The target is an integrase from Enterobacteriaceae, or possibly a single domain of it. The site is a mostly helical surface with adjoining loops, where aromatic and aliphatic side chains lie among polar and charged ones. The binder is an antibody Fv, with residues numbered sequentially along each chain.

Target sequence: MNAFPTRHEIASIINRLKTGAVDRTYAAQWAFSIIDADDIRVTDQVAWKVIQSLGAVDLPSSDRDYLYGIDDLNDWLRLLES

Starting design: VH: QVQLQESGPGLVKPSETLSLTCTVSGFSISIYFLHWVRQAPGKGLEWLGVIFIDGDTVYNTPFTSRLTISVDTSKNQFSLKLSSVTAADTAVYYCARGDGRVLQHWGQGTLVTVSS VL: EIVLTQSPDFQSVTPKEKVTITCRASQSVKNKVHWYQQKPDQSPKLLIKHASTLHSGIPSRFSGSGSGTDFTLTINSLEAEDAATYYCQQVKSLPLTFGQGTKLEIK

The two are predicted to dock like this:
């Protein structure tokens, strides 16, 4: 990975997840490709918050199917607009 | 440079609450997942729980009724409270920063002994 | 909860030999396994992430392999400083869990 993603690129993944164009496994793996880069330079802390959360979007919860739901996805989109 | 340091009482009486603070430097706790892990003397690592960036917490099953992880962003600190402790809670307690779900940076650990 | 079982629990090893440690998950964790090294009185240190990716700064004699339920950590030419306890960890699902550990000692 050569560059830290833009907020637009991150938002695109989240919107595609909301519509079902990609699944949670795809979104989490995309986030991991960024998180796992050993030489990653975090240039946008808000974007980094959202990417970290996306890396957990495929985690199941004991009391529901997934830890994060649609409200969380919308909250992340709002963070990216700030 | 990234650093984490656990602090708190080294001795806690049975039935009381174990309380620890992790003070961090070199990063903002508001943009990483924050974990607690413990290790009983001579035993393996036991994951206790995580607090996510939005403040949601998830605890390991045996601890769901006794464990609280919280964050104080103004002090760049996060904490652990474990209620109703017994001798079985004697362990070295580690705080750790998650890059996602990878525990890449660990504190040095602090021994907490539960004894009368 | 996903249980990780390591083998062996303990192994006495000779320097320069190849050492293999295994980690078996009770259900598939895909490639979501990490390996840590812990020396006495120290905190754990990340070695391998996502089953096979060597963490920055870790010597190339360490390698990881596997997916699904069976994972292996290999030390190709053991050094004296590799005497430590090794843990696998799964991060596929919560709660996150560690294997029980494999202790390596030098003969």

All structures and binding outcomes described here are computed, and none has been measured. Each variant is made from the incumbent, the best design so far, and compared with it. Antibody residues are labelled heavy or light.

## Variant 1: heavy position 31

Heavy Ile31→Gln, in CDR-H1, gives a poorer predicted binder. The isoleucine rests against target Gln45 and Trp48, and its backbone hydrogen-bonds to that tryptophan. The variant cannot be placed reliably on the target, so its contacts are unknown, but a flexible, polar glutamine probably covers the indole ring less well than a branched hydrocarbon does.

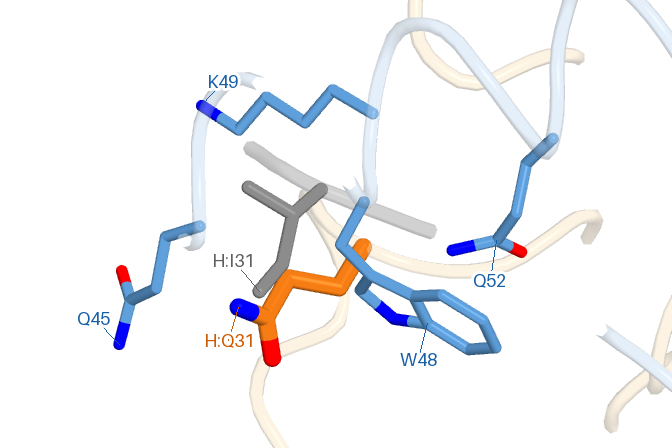
Heavy Ile31→Gln beside target Gln45, Trp48 and Lys49, with the old side chain in gray, the new one in orange and the target residues in blue. These views use one predicted model apiece and draw its polar contacts as dashes; the text goes by what most predictions agree on, which may be fewer bonds.

## Variant 2: heavy position 101

With heavy Arg101→Phe, in CDR-H3, computed binding goes down. The arginine lies against target Phe32 and Leu59, hydrogen-bonds to the backbone of target Gly55 and forms a salt bridge with target Asp58. The variant's binding geometry is uncertain. Phenylalanine could supply nonpolar contact, but it can make neither polar interaction, which likely explains the decline.

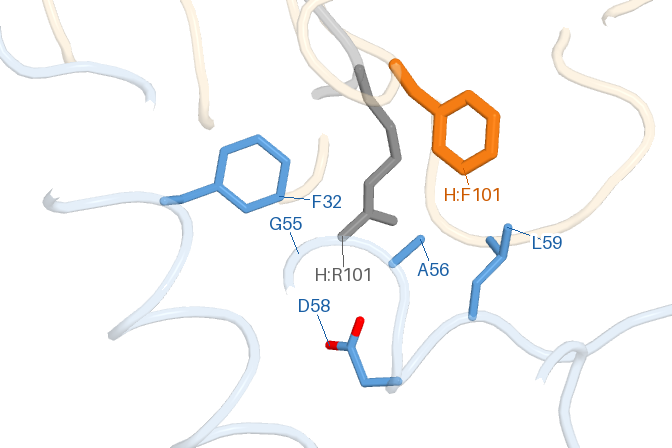
Heavy Arg101→Phe among target Phe32, Gly55, Asp58 and Leu59.

## Variant 3: heavy position 100

Heavy Gly100→Ser, also in CDR-H3, makes the design far more likely to bind, by the model. Glycine offers only a backbone hydrogen bond to target Gln52. Serine keeps it, adds hydrogen bonds to the backbone of target Gln52 and Ala56, and fits against target Phe32 and Gly55. Its small hydroxyl-bearing side chain appears to fill a gap while satisfying main-chain polar groups.

The surroundings also shift. Heavy Tyr32 gains a hydrogen bond to target Trp48 as heavy Ile31 loses its own, and heavy Val102 replaces heavy Arg101 against target Phe32. This variant becomes the incumbent.

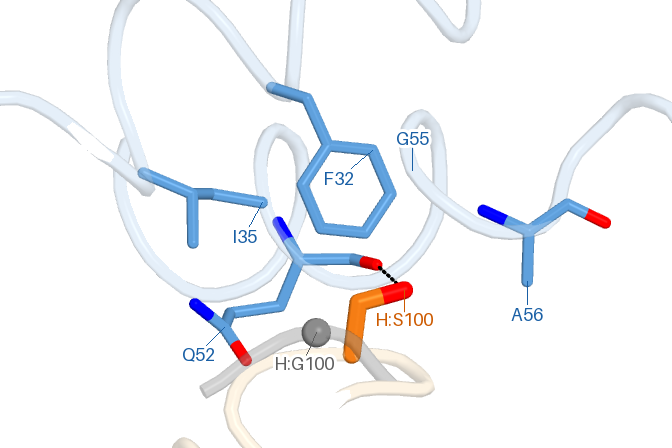
Heavy Gly100→Ser with target Phe32, Gln52, Gly55 and Ala56.

## Variant 4: heavy position 33

Computed binding drops steeply with heavy Phe33→Gln. This CDR-H1 ring spans target Gln52, Ser53 and Ala56, the same helical stretch that heavy Ser100 engages. No dependable complex emerges for the variant, and the likely reason is that glutamine cannot replace a broad, rigid nonpolar surface.

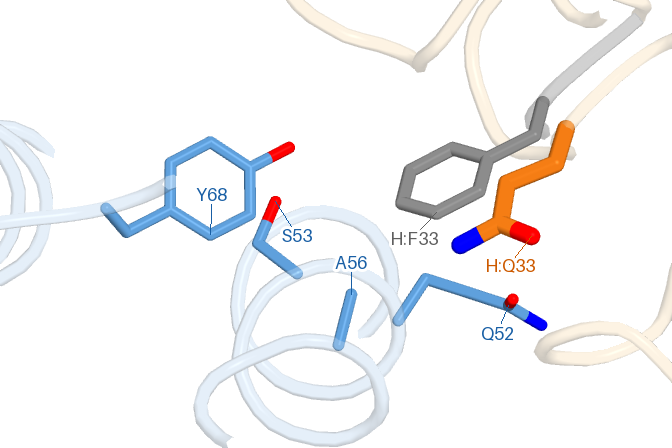
Heavy Phe33→Gln near target Gln52, Ser53, Ala56 and Tyr68.

## Variant 5: light position 92

Light Lys92→Leu, in CDR-L3, yields a much poorer predicted binder. Both side chains only graze target Leu59 and Pro60, so the local contacts do not explain the result. The effect may be indirect: heavy Tyr32 loses its hydrogen bond to target Trp48 and its contact with target Gln52, and heavy Val102 leaves target Phe32. In exchange, heavy Ile31 regains its backbone bond and heavy Asp99 meets target Ile35.

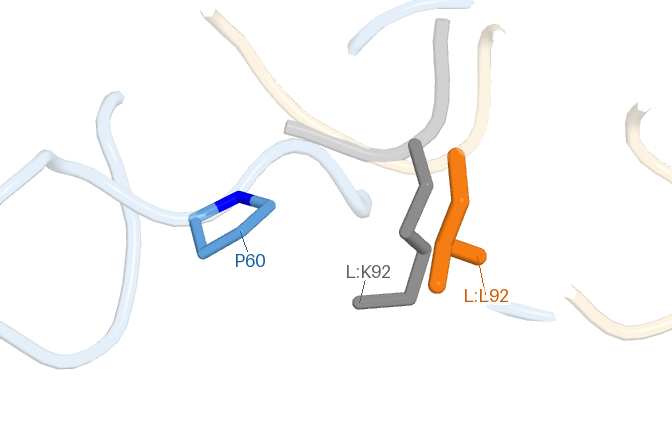
Light Lys92→Leu beside target Pro60.

## Variant 6: heavy position 30

After heavy Ser30→Pro, in CDR-H1, the design is far less likely to bind, by the model. The serine makes only glancing contact with target Lys49, and the variant has no reliable docked arrangement. Proline restricts the backbone and removes its amide hydrogen, so it may distort the loop that presents the next three residues to the target.

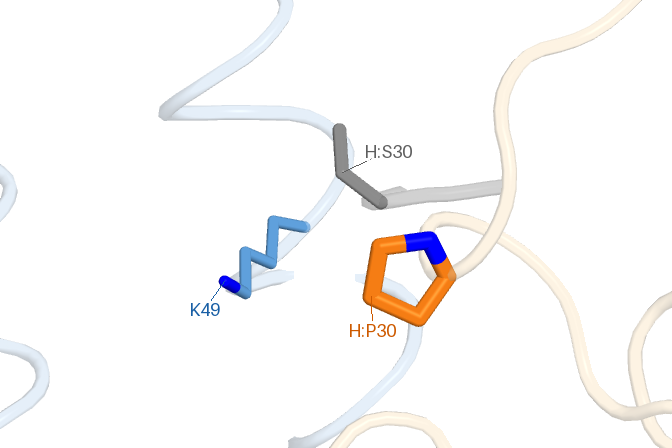
Heavy Ser30→Pro near target Lys49.

## Variant 7: CDR-H1 and CDR-L1

The combination heavy Ile31→Asn/heavy Phe33→Pro/light Val33→Leu sends computed binding sharply down. In the incumbent, heavy Ile31 contacts target Gln45, Trp48 and Lys49, and heavy Phe33 covers target Gln52, Ser53 and Ala56. Light Val33 has no consistent target contact. The variant's placement is unresolved, and no single edit can be blamed, although both heavy edits remove hydrophobic side chains whose replacement was unfavorable earlier.

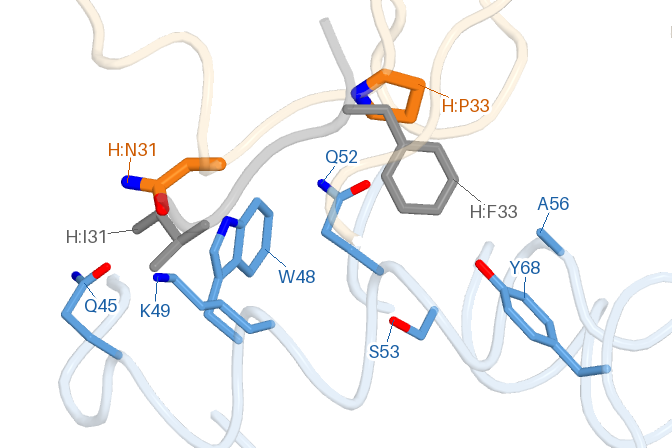
Heavy Ile31→Asn/heavy Phe33→Pro along target Gln45, Trp48, Lys49, Gln52, Ser53 and Ala56.

## Variant 8: CDR-H1, CDR-H2 and CDR-L2

Heavy Tyr32→Thr/heavy Asp54→Gly/light Ser56→Arg is a far poorer predicted binder. Heavy Tyr32 lies against target Trp48 and Gln52 and hydrogen-bonds to the tryptophan, contacts that threonine is probably too short to preserve. Heavy Asp54 sits near the like charge of target Asp72, while light Ser56 just brushes target Asp38. Any relief of repulsion seems to be outweighed, but the new complex is uncertain and the three effects cannot be separated.

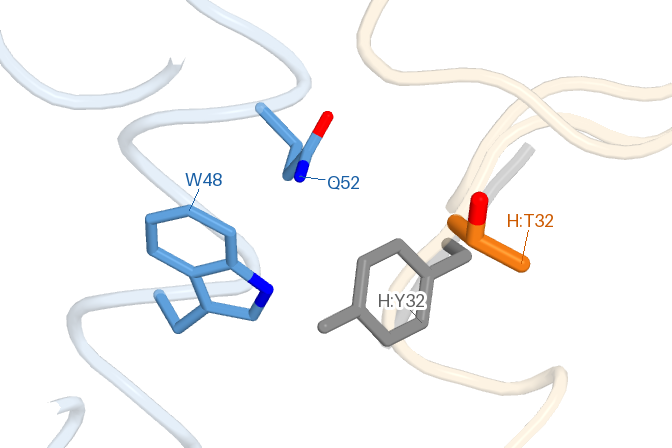
Heavy Tyr32→Thr with target Trp48 and Gln52.

## Variant 9: CDR-H2, CDR-H3 and CDR-L3

With heavy Asp54→Ile/heavy Gly98→Pro/light Ser93→Thr, computed binding falls by a wide margin. The charge near target Asp72 is again removed. Heavy Gly98 scarcely reaches target Gln52, and light Ser93 rests on target Pro60. The replacements cannot be positioned with confidence. Proline might bend CDR-H3 and displace heavy Ser100 and Arg101, though either of the other edits could contribute.

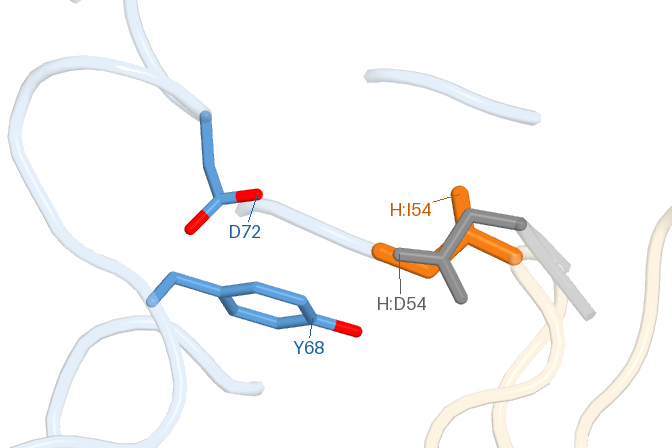
Heavy Asp54→Ile near target Tyr68 and Asp72.

## Variant 10: heavy position 52

Heavy Phe52→Leu, in CDR-H2, produces a better predicted binder. Phenylalanine contacts target Leu67, whereas leucine reaches both that residue and target Tyr68. Light Leu94 also gains contact with target Leu67 and a backbone-to-backbone hydrogen bond with target Pro60. A smaller side chain that is still hydrophobic may let this target loop settle against both chains. The edit joins heavy Ser100 in the new incumbent.

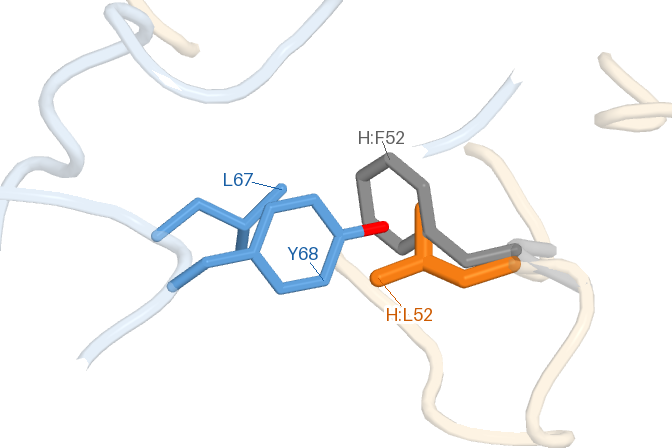
Heavy Phe52→Leu beside target Leu67 and Tyr68.

## Variant 11: CDR-H2 and CDR-L1

Computed binding goes up with heavy Val58→His/light Lys30→Ser/light Lys32→Tyr. The three original side chains only skim target Leu67, Thr25 and Asp58, respectively. Heavy His58 now rests against target Leu67, while light Ser30 has no persistent contact. Light Tyr32 lies on target Asp58 and hydrogen-bonds to both it and target Gln29, and light Asn31 gains a bond to the same glutamine.

Some contacts are lost, including a salt bridge between light Lys49 and target Asp36. The new polar network and added packing plausibly outweigh these losses, but the credit belongs to the edits as a group. All three pass into the incumbent.

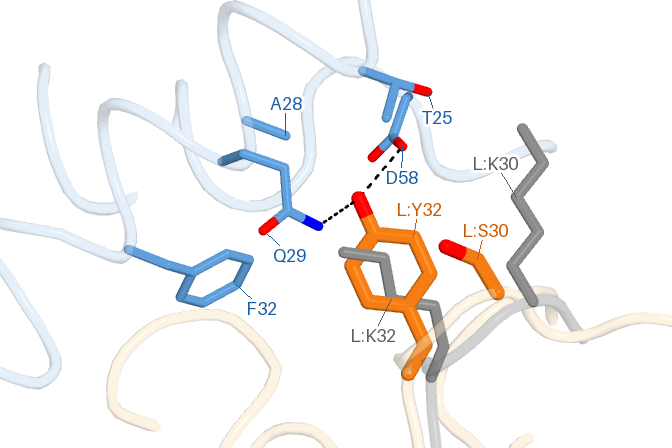
Light Lys32→Tyr/light Lys30→Ser with target Thr25, Gln29, Phe32 and Asp58.

## Variant 12: CDR-H1, CDR-H2 and CDR-L1

By the model, heavy Ser30→Val/heavy Leu52→Asp/light Asn31→Gln is much less likely to bind. Heavy position 30 remains marginal to target Lys49. Heavy Asp52 trades leucine's packing against target Tyr68 for a hydrogen bond, and light positions 31 and 32 both lose their bonds to target Gln29. Placing a charge beside a hydrophobic loop and disrupting the polar network are both plausible costs, which the new hydrogen bond does not appear to repay.

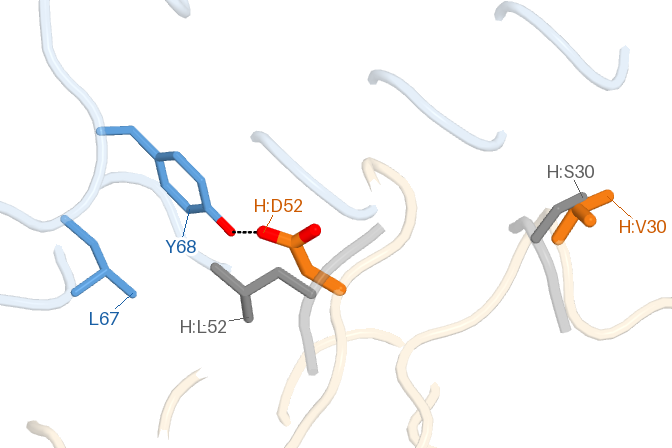
Heavy Leu52→Asp/heavy Ser30→Val, shown with target Leu67 and Tyr68.

## Variant 13: lysine at heavy position 102

Heavy Val102→Lys, in CDR-H3, lowers computed binding. Valine lightly touches target Phe32 and Asp36, and lysine forms a salt bridge with the aspartate. However, heavy Tyr32 loses its hydrogen bond to target Trp48 and its contact with target Gln52, while heavy Phe33 shifts from target Ala56 to Gln52. Although heavy Ile31 gains contacts, the rearrangement, or the cost of stripping water from lysine, may outweigh the new ion pair.

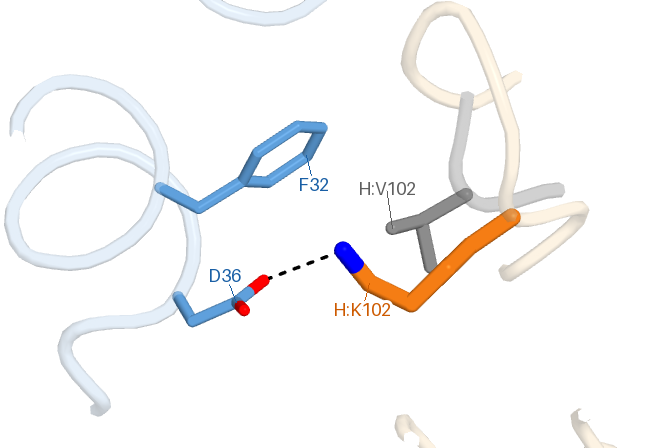
Heavy Val102→Lys near target Phe32 and Asp36.

## Variant 14: isoleucine at heavy position 102

Heavy Val102→Ile leaves computed binding essentially unchanged. The extra carbon turns a faint contact with target Phe32 into closer packing, but this apparently adds little. The incumbent keeps its valine.

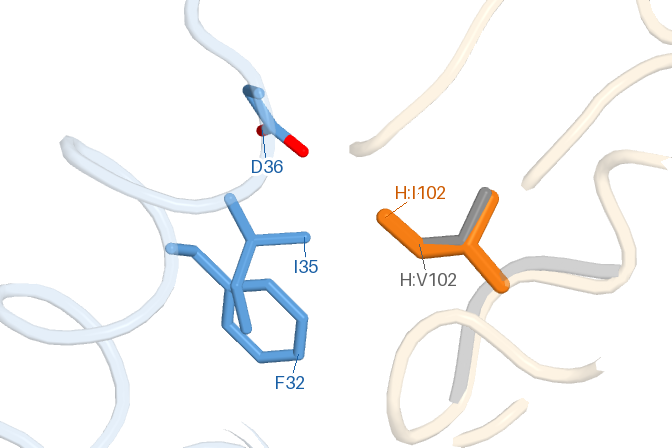
Heavy Val102→Ile with target Phe32, Ile35 and Asp36.

## Variant 15: CDR-H2 and CDR-H3

Heavy Ile53→Gly/heavy His58→Asp/heavy Arg101→Glu makes a much poorer predicted binder. Glycine removes a side chain lying against target Lys49 and Gln52, and aspartate puts a charge where histidine meets target Leu67. Glutamate replaces the salt-bridge partner of target Asp58 with a like charge. Each change could be harmful, but none is isolated, and the variant has no trustworthy modelled complex.

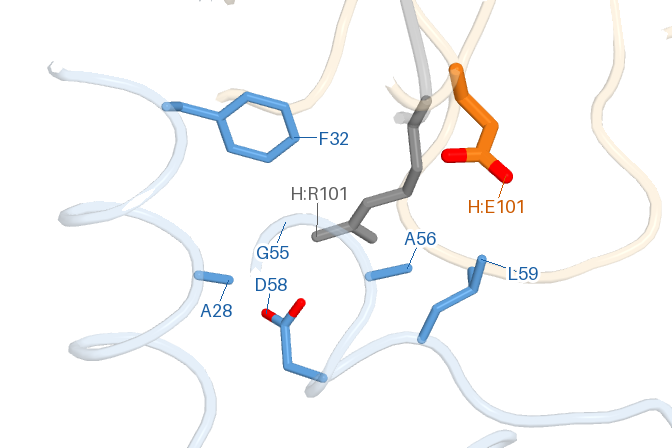
Heavy Arg101→Glu laid onto the earlier design's pose, with target Phe32, Gly55, Ala56, Asp58 and Leu59.

## The resulting design

Variant 11 is the best design overall. It is a far better predicted binder than the start and has a confidently modelled interface. It carries heavy Phe52→Leu/heavy Val58→His/heavy Gly100→Ser/light Lys30→Ser/light Lys32→Tyr.

Final design: VH: QVQLQESGPGLVKPSETLSLTCTVSGFSISIYFLHWVRQAPGKGLEWLGVILIDGDTHYNTPFTSRLTISVDTSKNQFSLKLSSVTAADTAVYYCARGDSRVLQHWGQGTLVTVSS VL: EIVLTQSPDFQSVTPKEKVTITCRASQSVSNYVHWYQQKPDQSPKLLIKHASTLHSGIPSRFSGSGSGTDFTLTINSLEAEDAATYYCQQVKSLPLTFGQGTKLEIK

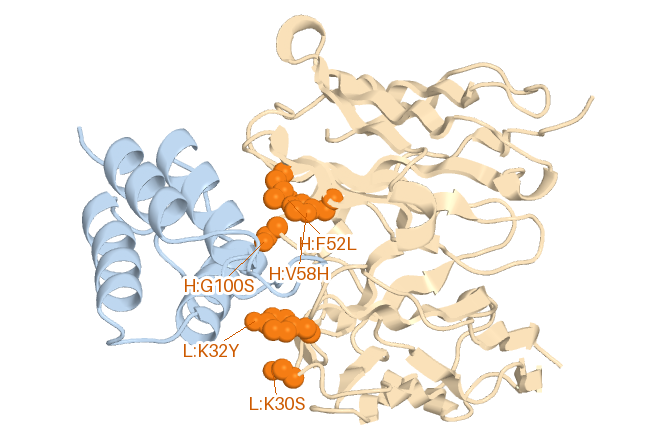
The final complex, with the target in pale blue, the binder in pale orange and the side chains that differ from the start as orange spheres.

The predictions favor a binder centered on the target stretch from Gln52 to Leu59. A small hydrogen-bonding serine at heavy 100 engages the backbone there, while arginine at heavy 101 combines packing with a salt bridge to target Asp58. Isoleucine at heavy 31 and aromatic rings at heavy 32 and 33 cover the helical surface from target Trp48 to Ala56.

Around this core, target Leu67 and Tyr68 are best matched by a moderately sized hydrophobic residue, leucine, at heavy 52. Histidine at heavy 58 and a light Tyr32 that bonds to target Gln29 and Asp58 are also favored, although only as part of a combined change.

The predictions argue against polar replacements for the hydrophobic CDR-H1 contacts and against losing heavy Arg101. They also disfavor leucine at light 92 and proline at heavy 30, even though those positions hardly meet the target. Other loop prolines and acidic residues facing target Asp58 or Leu67 are suspect on the evidence of combined edits. An added salt bridge or hydrogen bond is best judged by what happens to the contacts already in place.